Q: What is the starting design, and how does it sit on its target?

A: It is a nanobody against RNA 2',3'-cyclic phosphodiesterase from Caulobacterales. All structures and outcomes here are unverified predictions from a structural model.

Target: MSLFPELDVPPSDRLFFGIFPPSPVAEAIAGRARDLKGGLGLSGAPLTPDRFHVTLHHIGDYAGLPRGIVAQALEAGEAASSAAPFEATFDQAASFNNRGNNPFVLQGGEGLAELHAFQKALGLAMAHAGLGKQVARQFNPHVTLLYDRALAPETPTAPVSWTVSEFVLIHSLLGQTRHVVLGRWPLKG

Starting nanobody: QVQLVESGGGLVQAGDSLTLSCAASGRTSSISVSGWFRQHPGKEREFVASIYRILGITYYADSVKGRFTISRDDVKNMVYLQMNSLKPEDTAVYYCAAEERRGRFRRPESYDYWGQGTQVTVSS

Here is the predicted structure of the unmutated complex.
């Protein structure tokens, strides 16, 4: 136990922009995760379907939500919401190395070109709203399926696709595996 | 289902103050954002102000910023619009609105519930 337990409390409040697959697609991803886990001999438990998502911008981790940052994020979301809906396609699985707590993820290639463009447009809206420092500097779109101690090789998989027709601002309660939607914007075109 | 009822409109002189009230009833715990819109004769509804339940974050149209204040009383299920330094240009029907999904707070299309409207007339 630390000398000052109150000072050792980690941030419990994560703020991020993301997209979530529709329920039928999330269930398909869950089935794919189970099949890939079995075929690759991975031990980690797949995430539940409601947890599958793509993070567009991780804004920050906080001890309590900062009111000013949330207000700027809501402004940015509204500004970016004029974009048209687009397709996202994931067709490969791979591990990210994280020293024994390794995300096993879906990734994609050219089928994610419009997702890349949207993430950049959202970053510009964030900068205009005063969140320039919170814009993601690198964007490697992925859907985390599970965490494992092992690393799996890059493995082609049958494509998983959906139309991205909305994006959200999420308050994630770290350690409680709970997402609260703070903002939700349908895309218009 | 949520029902919204505005009150407090009327005729005032330029420079006066006026408070609009919006009483919410029904499943009010589902409301995430409340707002005020106004409609000038022959025009579309335009955004005036909004308040988020979470953290009490507020937004205002440029034309009312500094003069109007939106506030919320969760115990009474009331939303208020304090209007100070009223101008003839503020003459409109004012509508209270609420939404569950935390969407586009400036866009009337994002709001799920609407009041009947209350007339505010500001004479020169």
């Amino acid at each position: 136990m630390s000398l000052f337990p109150e000072l050792d409390v980690p941030p419990s409040d994560r703020l991020f922009f993301g997209i979530f697959p529709p329920s039928p697609v999330a269930e398909a991803i869950a089935g794919r995760a189970r099949d890939l886990k079995g075929g690759l001999g991975l031990s980690g438990a797949p995430l539940t379907p409601d947890r599958f998502h793509v993070t567009l911008h991780h804004i920050g981790d906080y001890a309590g939500l900062p009111r000013g940052i949330v207000a700027q994020a809501l402004e940015a979301g509204e500004a970016a919401s004029s974009a048209a809906p687009f397709e996202a396609t994931f067709d490969q699985a791979a591990s990210f190395n994280n020293r024994g707590n390794n995300p096993f993820v879906l990734q994609g290639g050219e089928g994610l070109a419009e997702l890349h463009a949207f993430q950049k447009a959202l970053g510009l809206a964030m900068a205009h709203a005063g969140l320039g420092k919170q814009v993601a500097r690198q964007f490697n779109p992925h859907v985390t399926l599970l965490y494992d101690r092992a690393l799996a090789p890059e493995t082609p998989t049958a494509p998983v696709s959906w139309t991205v027709s909305e994006f959200v601002l999420i308050h994630s309660l770290l350690g409680q595996t709970r997402h609260v939607v703070l903002g939700r914007w349908p895309l218009k075109g | 289902q949520v029902q919204l009822v505005e009150s407090g409109g009327g005729l005032v002189q330029a420079g006066d103050s006026l408070t609009l009230s919006c009483a919410a009833s029904g499943r009010t715990s589902s409301i995430s954002v409340s707002g005020w819109f106004r409609q000038h004769p022959g025009k579309e509804r335009e955004f005036v102000a909004s308040i988020y339940r979470i953290l009490g974050i507020t937004y205002y149209a440029d034309s009312v910023k500094g003069r109007f204040t939106i506030s919320r009383d969760d115990v009474k299920n009331m939303v208020y619009l304090q209007m100070n330094s009223l101008k003839p240009e503020d003459t409109a029907v004012y509508y209270c609105a609420a939404e569950e999904r935390r969407g586009r707070f400036r866009r009337p299309e994002s709001y799920d519930y609407w009041g009947q409207g209350t007339q505010v007339t500001v004479s020169s």

Numbering runs sequentially along each chain, without an antibody scheme. In the nanobody's CDR2 loop, Tyr52, Leu55, Ile57 and Tyr59 lie along a target helix, around Arg67, Val70, Ala71 and Leu74, while Ile54 meets Leu182 on a target strand. In CDR3, Arg102 hydrogen-bonds to that strand's backbone, and Arg104, Phe105 and Arg106 gather around the helix's Glu78.

Q: What does the substitution F105R do?

A: It is predicted to weaken binding greatly. The binder's Phe105 rests against the target's Glu78. Arginine might seem a natural partner for glutamate, but the model cannot place this candidate reliably, which suggests the ring supplies something a positive charge cannot.

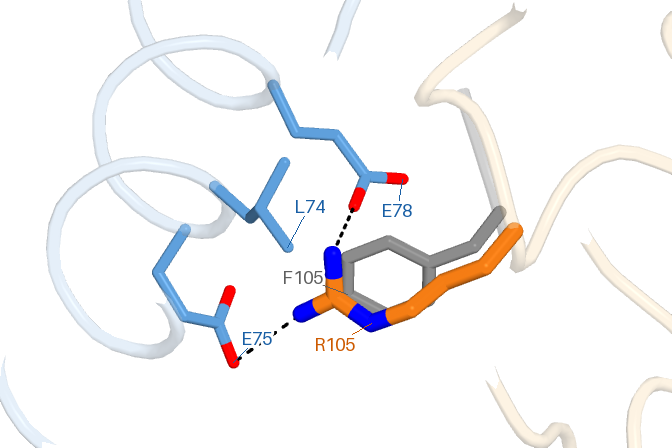
F105R near target Leu74, Glu75 and Glu78, with the old side chain gray, the new one orange and target residues blue. In every panel, a dashed line is a polar contact in that particular model; some don't hold up in repeat predictions, and the text doesn't count them.

Q: What about L55T with Y59W?

A: The calculation strongly disfavors the pair. The binder's Leu55 covers target Leu65, Arg67 and Val70, and Tyr59 hydrogen-bonds to the backbone of target Ala71. Threonine offers less nonpolar surface and tryptophan lacks the hydroxyl. The candidate's placement is uncertain, and either change could be responsible.

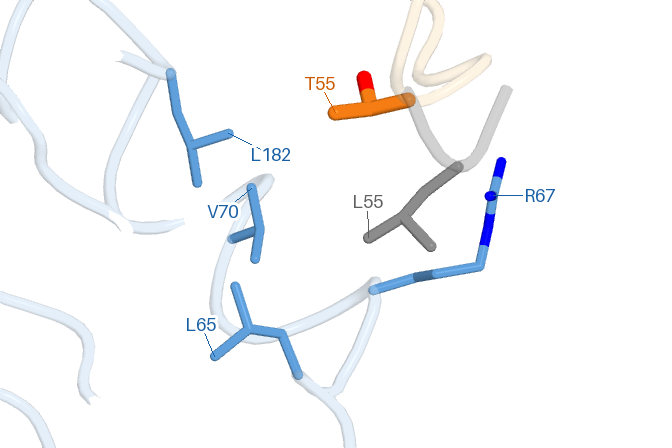
L55T beside target Leu65, Arg67, Val70 and Leu182.

Q: How does F105Y fare?

A: Binding is predicted to weaken sharply. Tyrosine keeps the ring that meets target Glu78 and adds only a hydroxyl, yet no dependable complex emerges. The site may not tolerate extra length or polarity there.

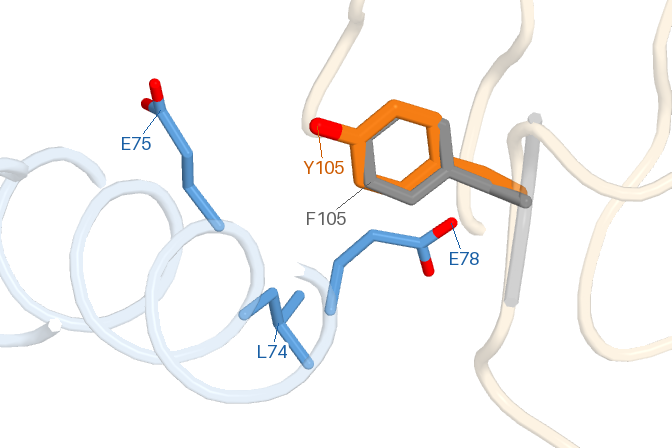
F105Y with target Leu74, Glu75 and Glu78.

Q: And R104A together with F105R?

A: This candidate is heavily disfavored. Alanine removes the side chain of binder Arg104, which touches target Glu78 and Lys188 and hydrogen-bonds to Ser81 and the Pro186 backbone. The new arrangement is unresolved, and since F105R alone is similarly damaging, little can be learned about the alanine.

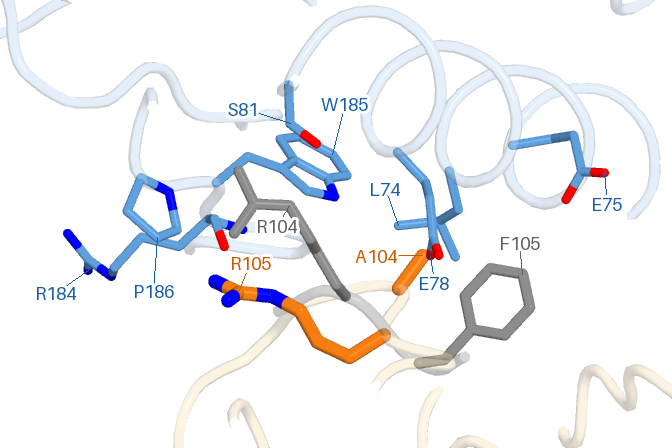
R104A and F105R laid onto the earlier design's pose, near target Glu78, Ser81 and Pro186.

Q: What happens with I57Q?

A: It is predicted to weaken binding substantially. The binder's Ile57 sits against target Val70 and Ala71, and the glutamine version has no trustworthy position on the target. A polar amide is probably a poor match for this nonpolar stretch of helix.

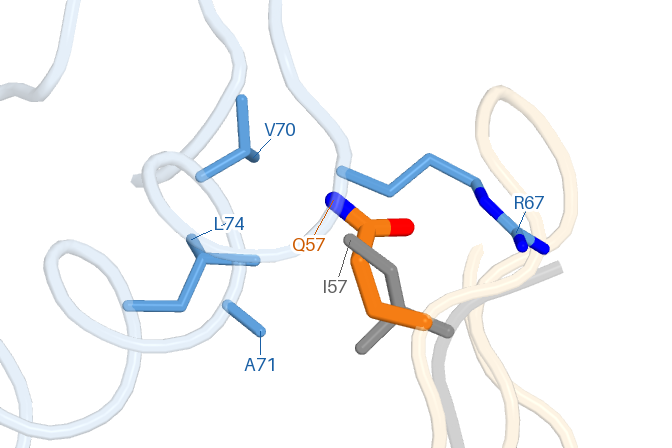
I57Q facing target Arg67, Val70, Ala71 and Leu74.

Q: What is the effect of F105L?

A: The calculation disfavors it by a wide margin. Leucine is hydrophobic too, but with it replacing the ring beside target Glu78, the binding mode becomes uncertain. Taken with arginine and tyrosine, this suggests that phenylalanine's particular size and flat shape matter.

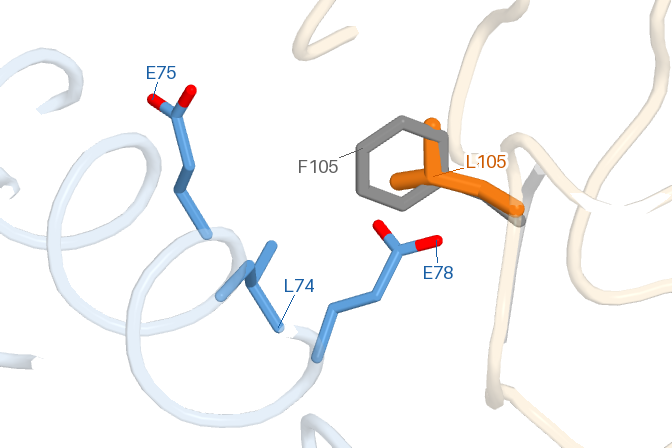
F105L alongside target Leu74, Glu75 and Glu78.

Q: What if F105R is combined with R107D?

A: Weaker binding is predicted, though the setback is smaller than with F105R alone. The binder's Arg107 only grazes target Glu78, and aspartate reverses its charge. With no reliable structure for this candidate, the contacts cannot explain the milder loss.

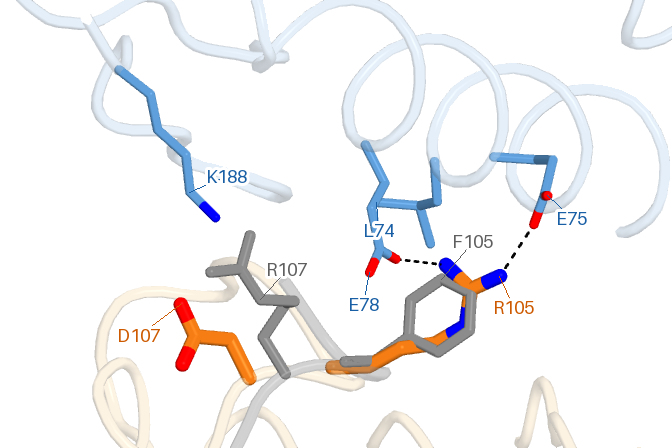
F105R and R107D near target Glu75, Glu78 and Lys188.

Q: How about L55F with F105R?

A: This combination is strongly disfavored. It puts a larger side chain against target Leu65, Arg67 and Val70 while removing the ring at Glu78, and the model settles on no clear arrangement. F105R could account for the whole loss, leaving the effect of L55F unknown.

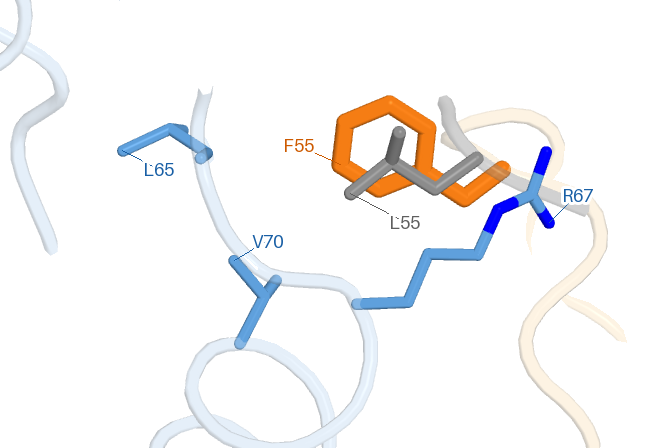
L55F next to target Leu65, Arg67 and Val70.

Q: And L55N with R101F?

A: Together they are predicted to weaken binding markedly. Asparagine brings a polar group to the patch that binder Leu55 covers, while binder Arg101 only brushes target Arg184. The docking is uncertain. Losing leucine is the likelier cause, but the substitutions are not tested separately.

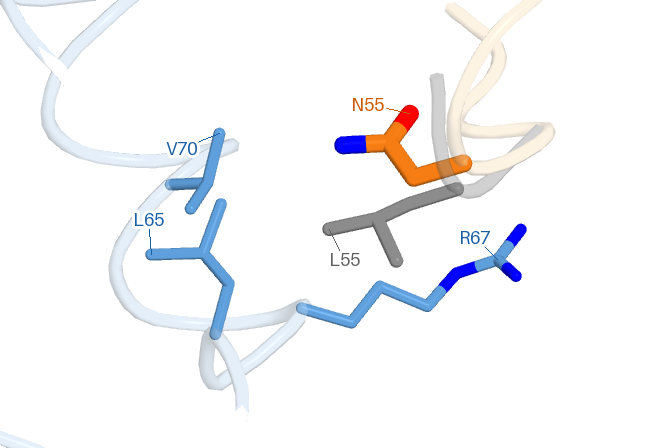
L55N laid onto the earlier design's pose, with target Leu65, Arg67 and Val70.

Q: What comes of I54L with R104A?

A: The pair is strongly favored by the calculation, and both substitutions enter the working design. The binder's Leu54 meets target Leu182, as isoleucine does. Ala104 gives up arginine's hydrogen bonds and only lightly contacts target Glu78, Arg184 and Trp185, but it also removes a positive charge beside target Lys188. The binder's Phe105 now reaches target Glu75 as well. Relief of repulsion or a better leucine fit could explain the gain, and neither substitution can be credited alone.

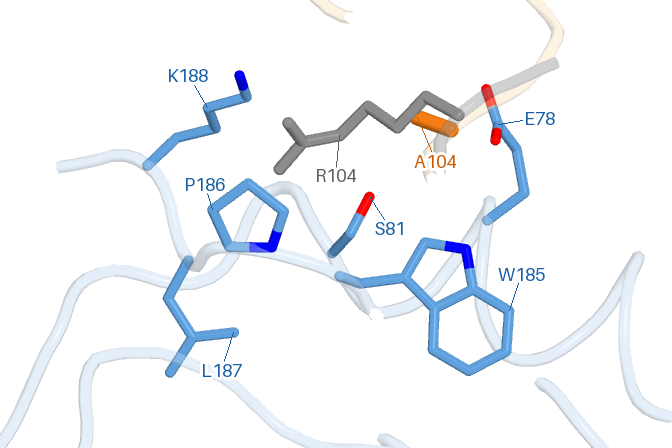
R104A among target Glu78, Ser81, Trp185, Pro186 and Lys188.

Q: What does F105R do in this working design?

A: It is again predicted to weaken binding greatly. Here the binder's Phe105 lies against target Glu75 and Glu78, with a backbone hydrogen bond to the latter. The arginine version cannot be positioned with confidence, so the preference for the ring appears to persist.

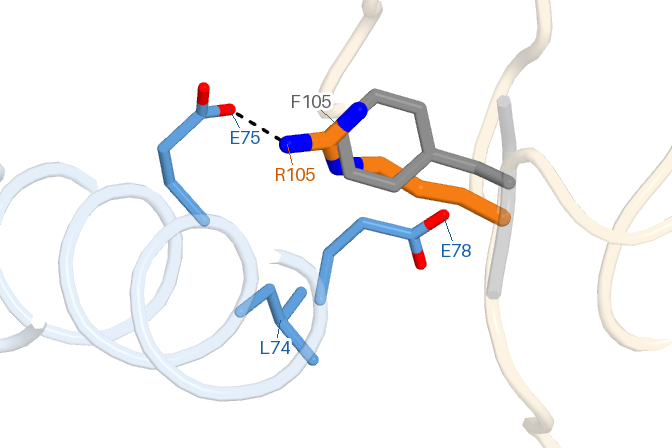
F105R in the working design, beside target Leu74, Glu75 and Glu78.

Q: And R107D by itself?

A: The calculation disfavors it. The binder's Arg107 now lies against target Lys188, pairing two positive charges, and aspartate turns that into a salt bridge. The contact between binder Phe105 and target Glu75 disappears. These changes do not clearly explain the result, although an exposed salt bridge often gains little because water competes for both charges.

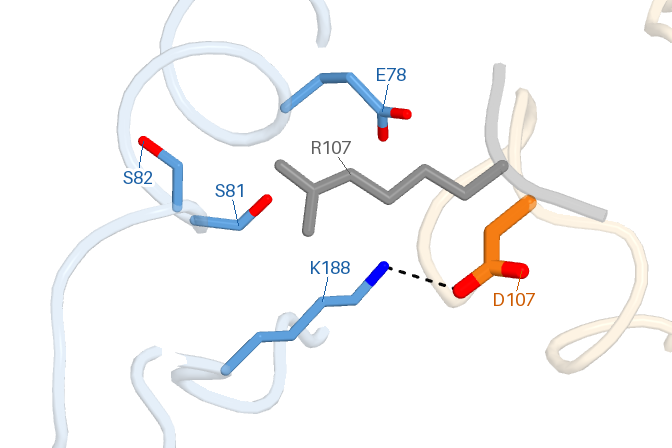
R107D with target Glu78, Ser81, Ser82 and Lys188.

Q: What does Y52F change?

A: Predicted binding is essentially unchanged, so the working design keeps tyrosine. Either ring rests on target Leu74, suggesting that the hydroxyl contributes little. Elsewhere, binder Arg102 gains a hydrogen bond to the backbone of target Leu182, while binder Phe105 loses touch with target Glu75.

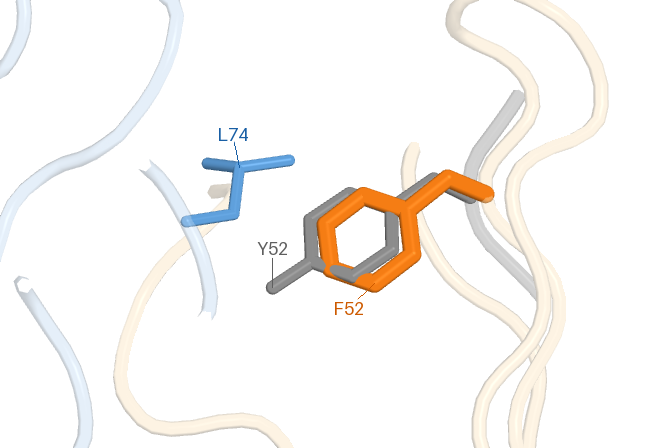
Y52F against target Leu74.

Q: What about L55F on its own?

A: It is predicted to strengthen binding and joins the working design. In the preceding design, binder Leu55 touches target Arg67 and Val70. Phenylalanine keeps both and extends to Leu65. Broader nonpolar coverage plausibly outweighs the loss of a backbone hydrogen bond to Arg67 and of the contact between binder Phe105 and target Glu75.

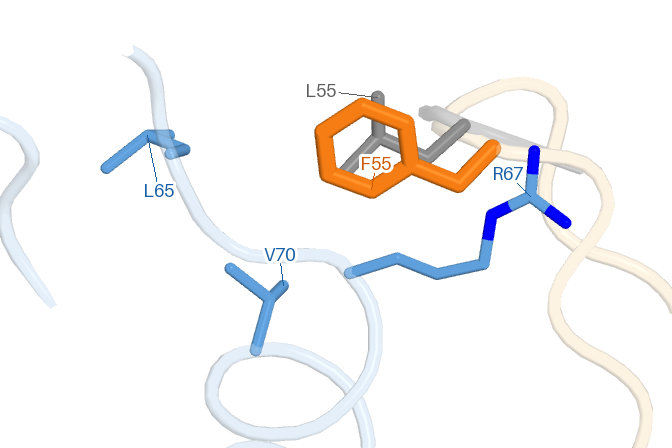
L55F against target Leu65, Arg67 and Val70.

Q: How does R102Y with F105W turn out?

A: The calculation strongly disfavors this candidate. The binder's Tyr102 keeps the backbone pairing with target Arg184 and touches Leu182 and Gly183, but loses arginine's hydrogen bond to the Val181 backbone. The binder's Trp105 spreads beyond target Glu78 to Leu74 and Glu75. The lost bond or the bulkier ring may be costly, but their effects cannot be separated. Wider contact does not guarantee a better prediction.

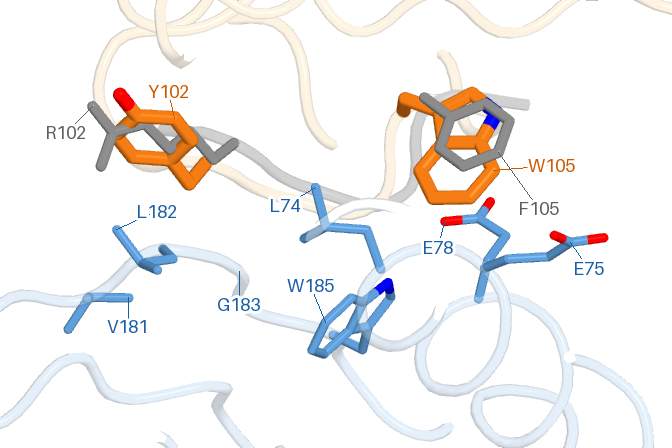
R102Y and F105W near target Leu74, Glu78, Val181 and Leu182.

Q: Which design is best overall?

A: The one carrying I54L, L55F and R104A. It is predicted to bind much more strongly than the start, with moderate confidence in the modelled interface.

Final nanobody: QVQLVESGGGLVQAGDSLTLSCAASGRTSSISVSGWFRQHPGKEREFVASIYRLFGITYYADSVKGRFTISRDDVKNMVYLQMNSLKPEDTAVYYCAAEERRGAFRRPESYDYWGQGTQVTVSS

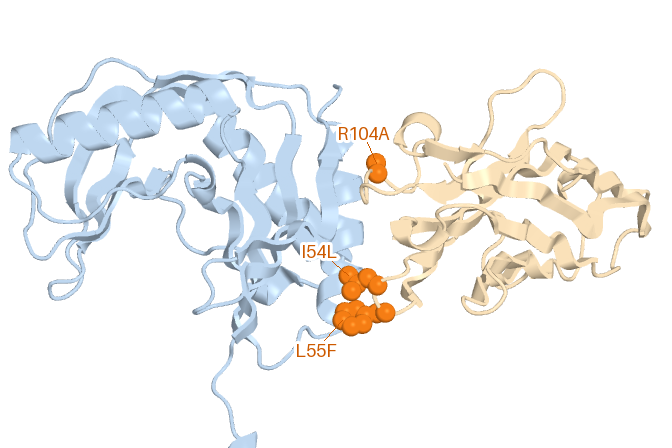
The final complex, with the target pale blue, the binder pale orange and side chains that differ from the start as orange spheres.

Q: What does this target want from a binder?

A: The predictions favor nonpolar CDR2 side chains along the target's helix: an aromatic ring at 52 for Leu74, phenylalanine at 55 for Leu65, Arg67 and Val70, and isoleucine at 57 for Val70 and Ala71. The binder's Tyr59 adds a hydrogen bond to the Ala71 backbone. Along the target's strand, the favored design has Leu54 against Leu182 and Arg102 bonded to the backbone of Val181 and Arg184.

In CDR3, the predictions favor keeping Phe105 against target Glu78, with Arg106 alongside, and alanine at 104, at least when paired with Leu54. Near target Lys188 they prefer Arg107 to aspartate, and in the final design the binder's Glu109 supplies a salt bridge to that lysine.

They argue against replacing Phe105, against glutamine at 57, and more tentatively against small polar residues at 55. They also caution against choosing a substitution simply because it puts opposite charges together.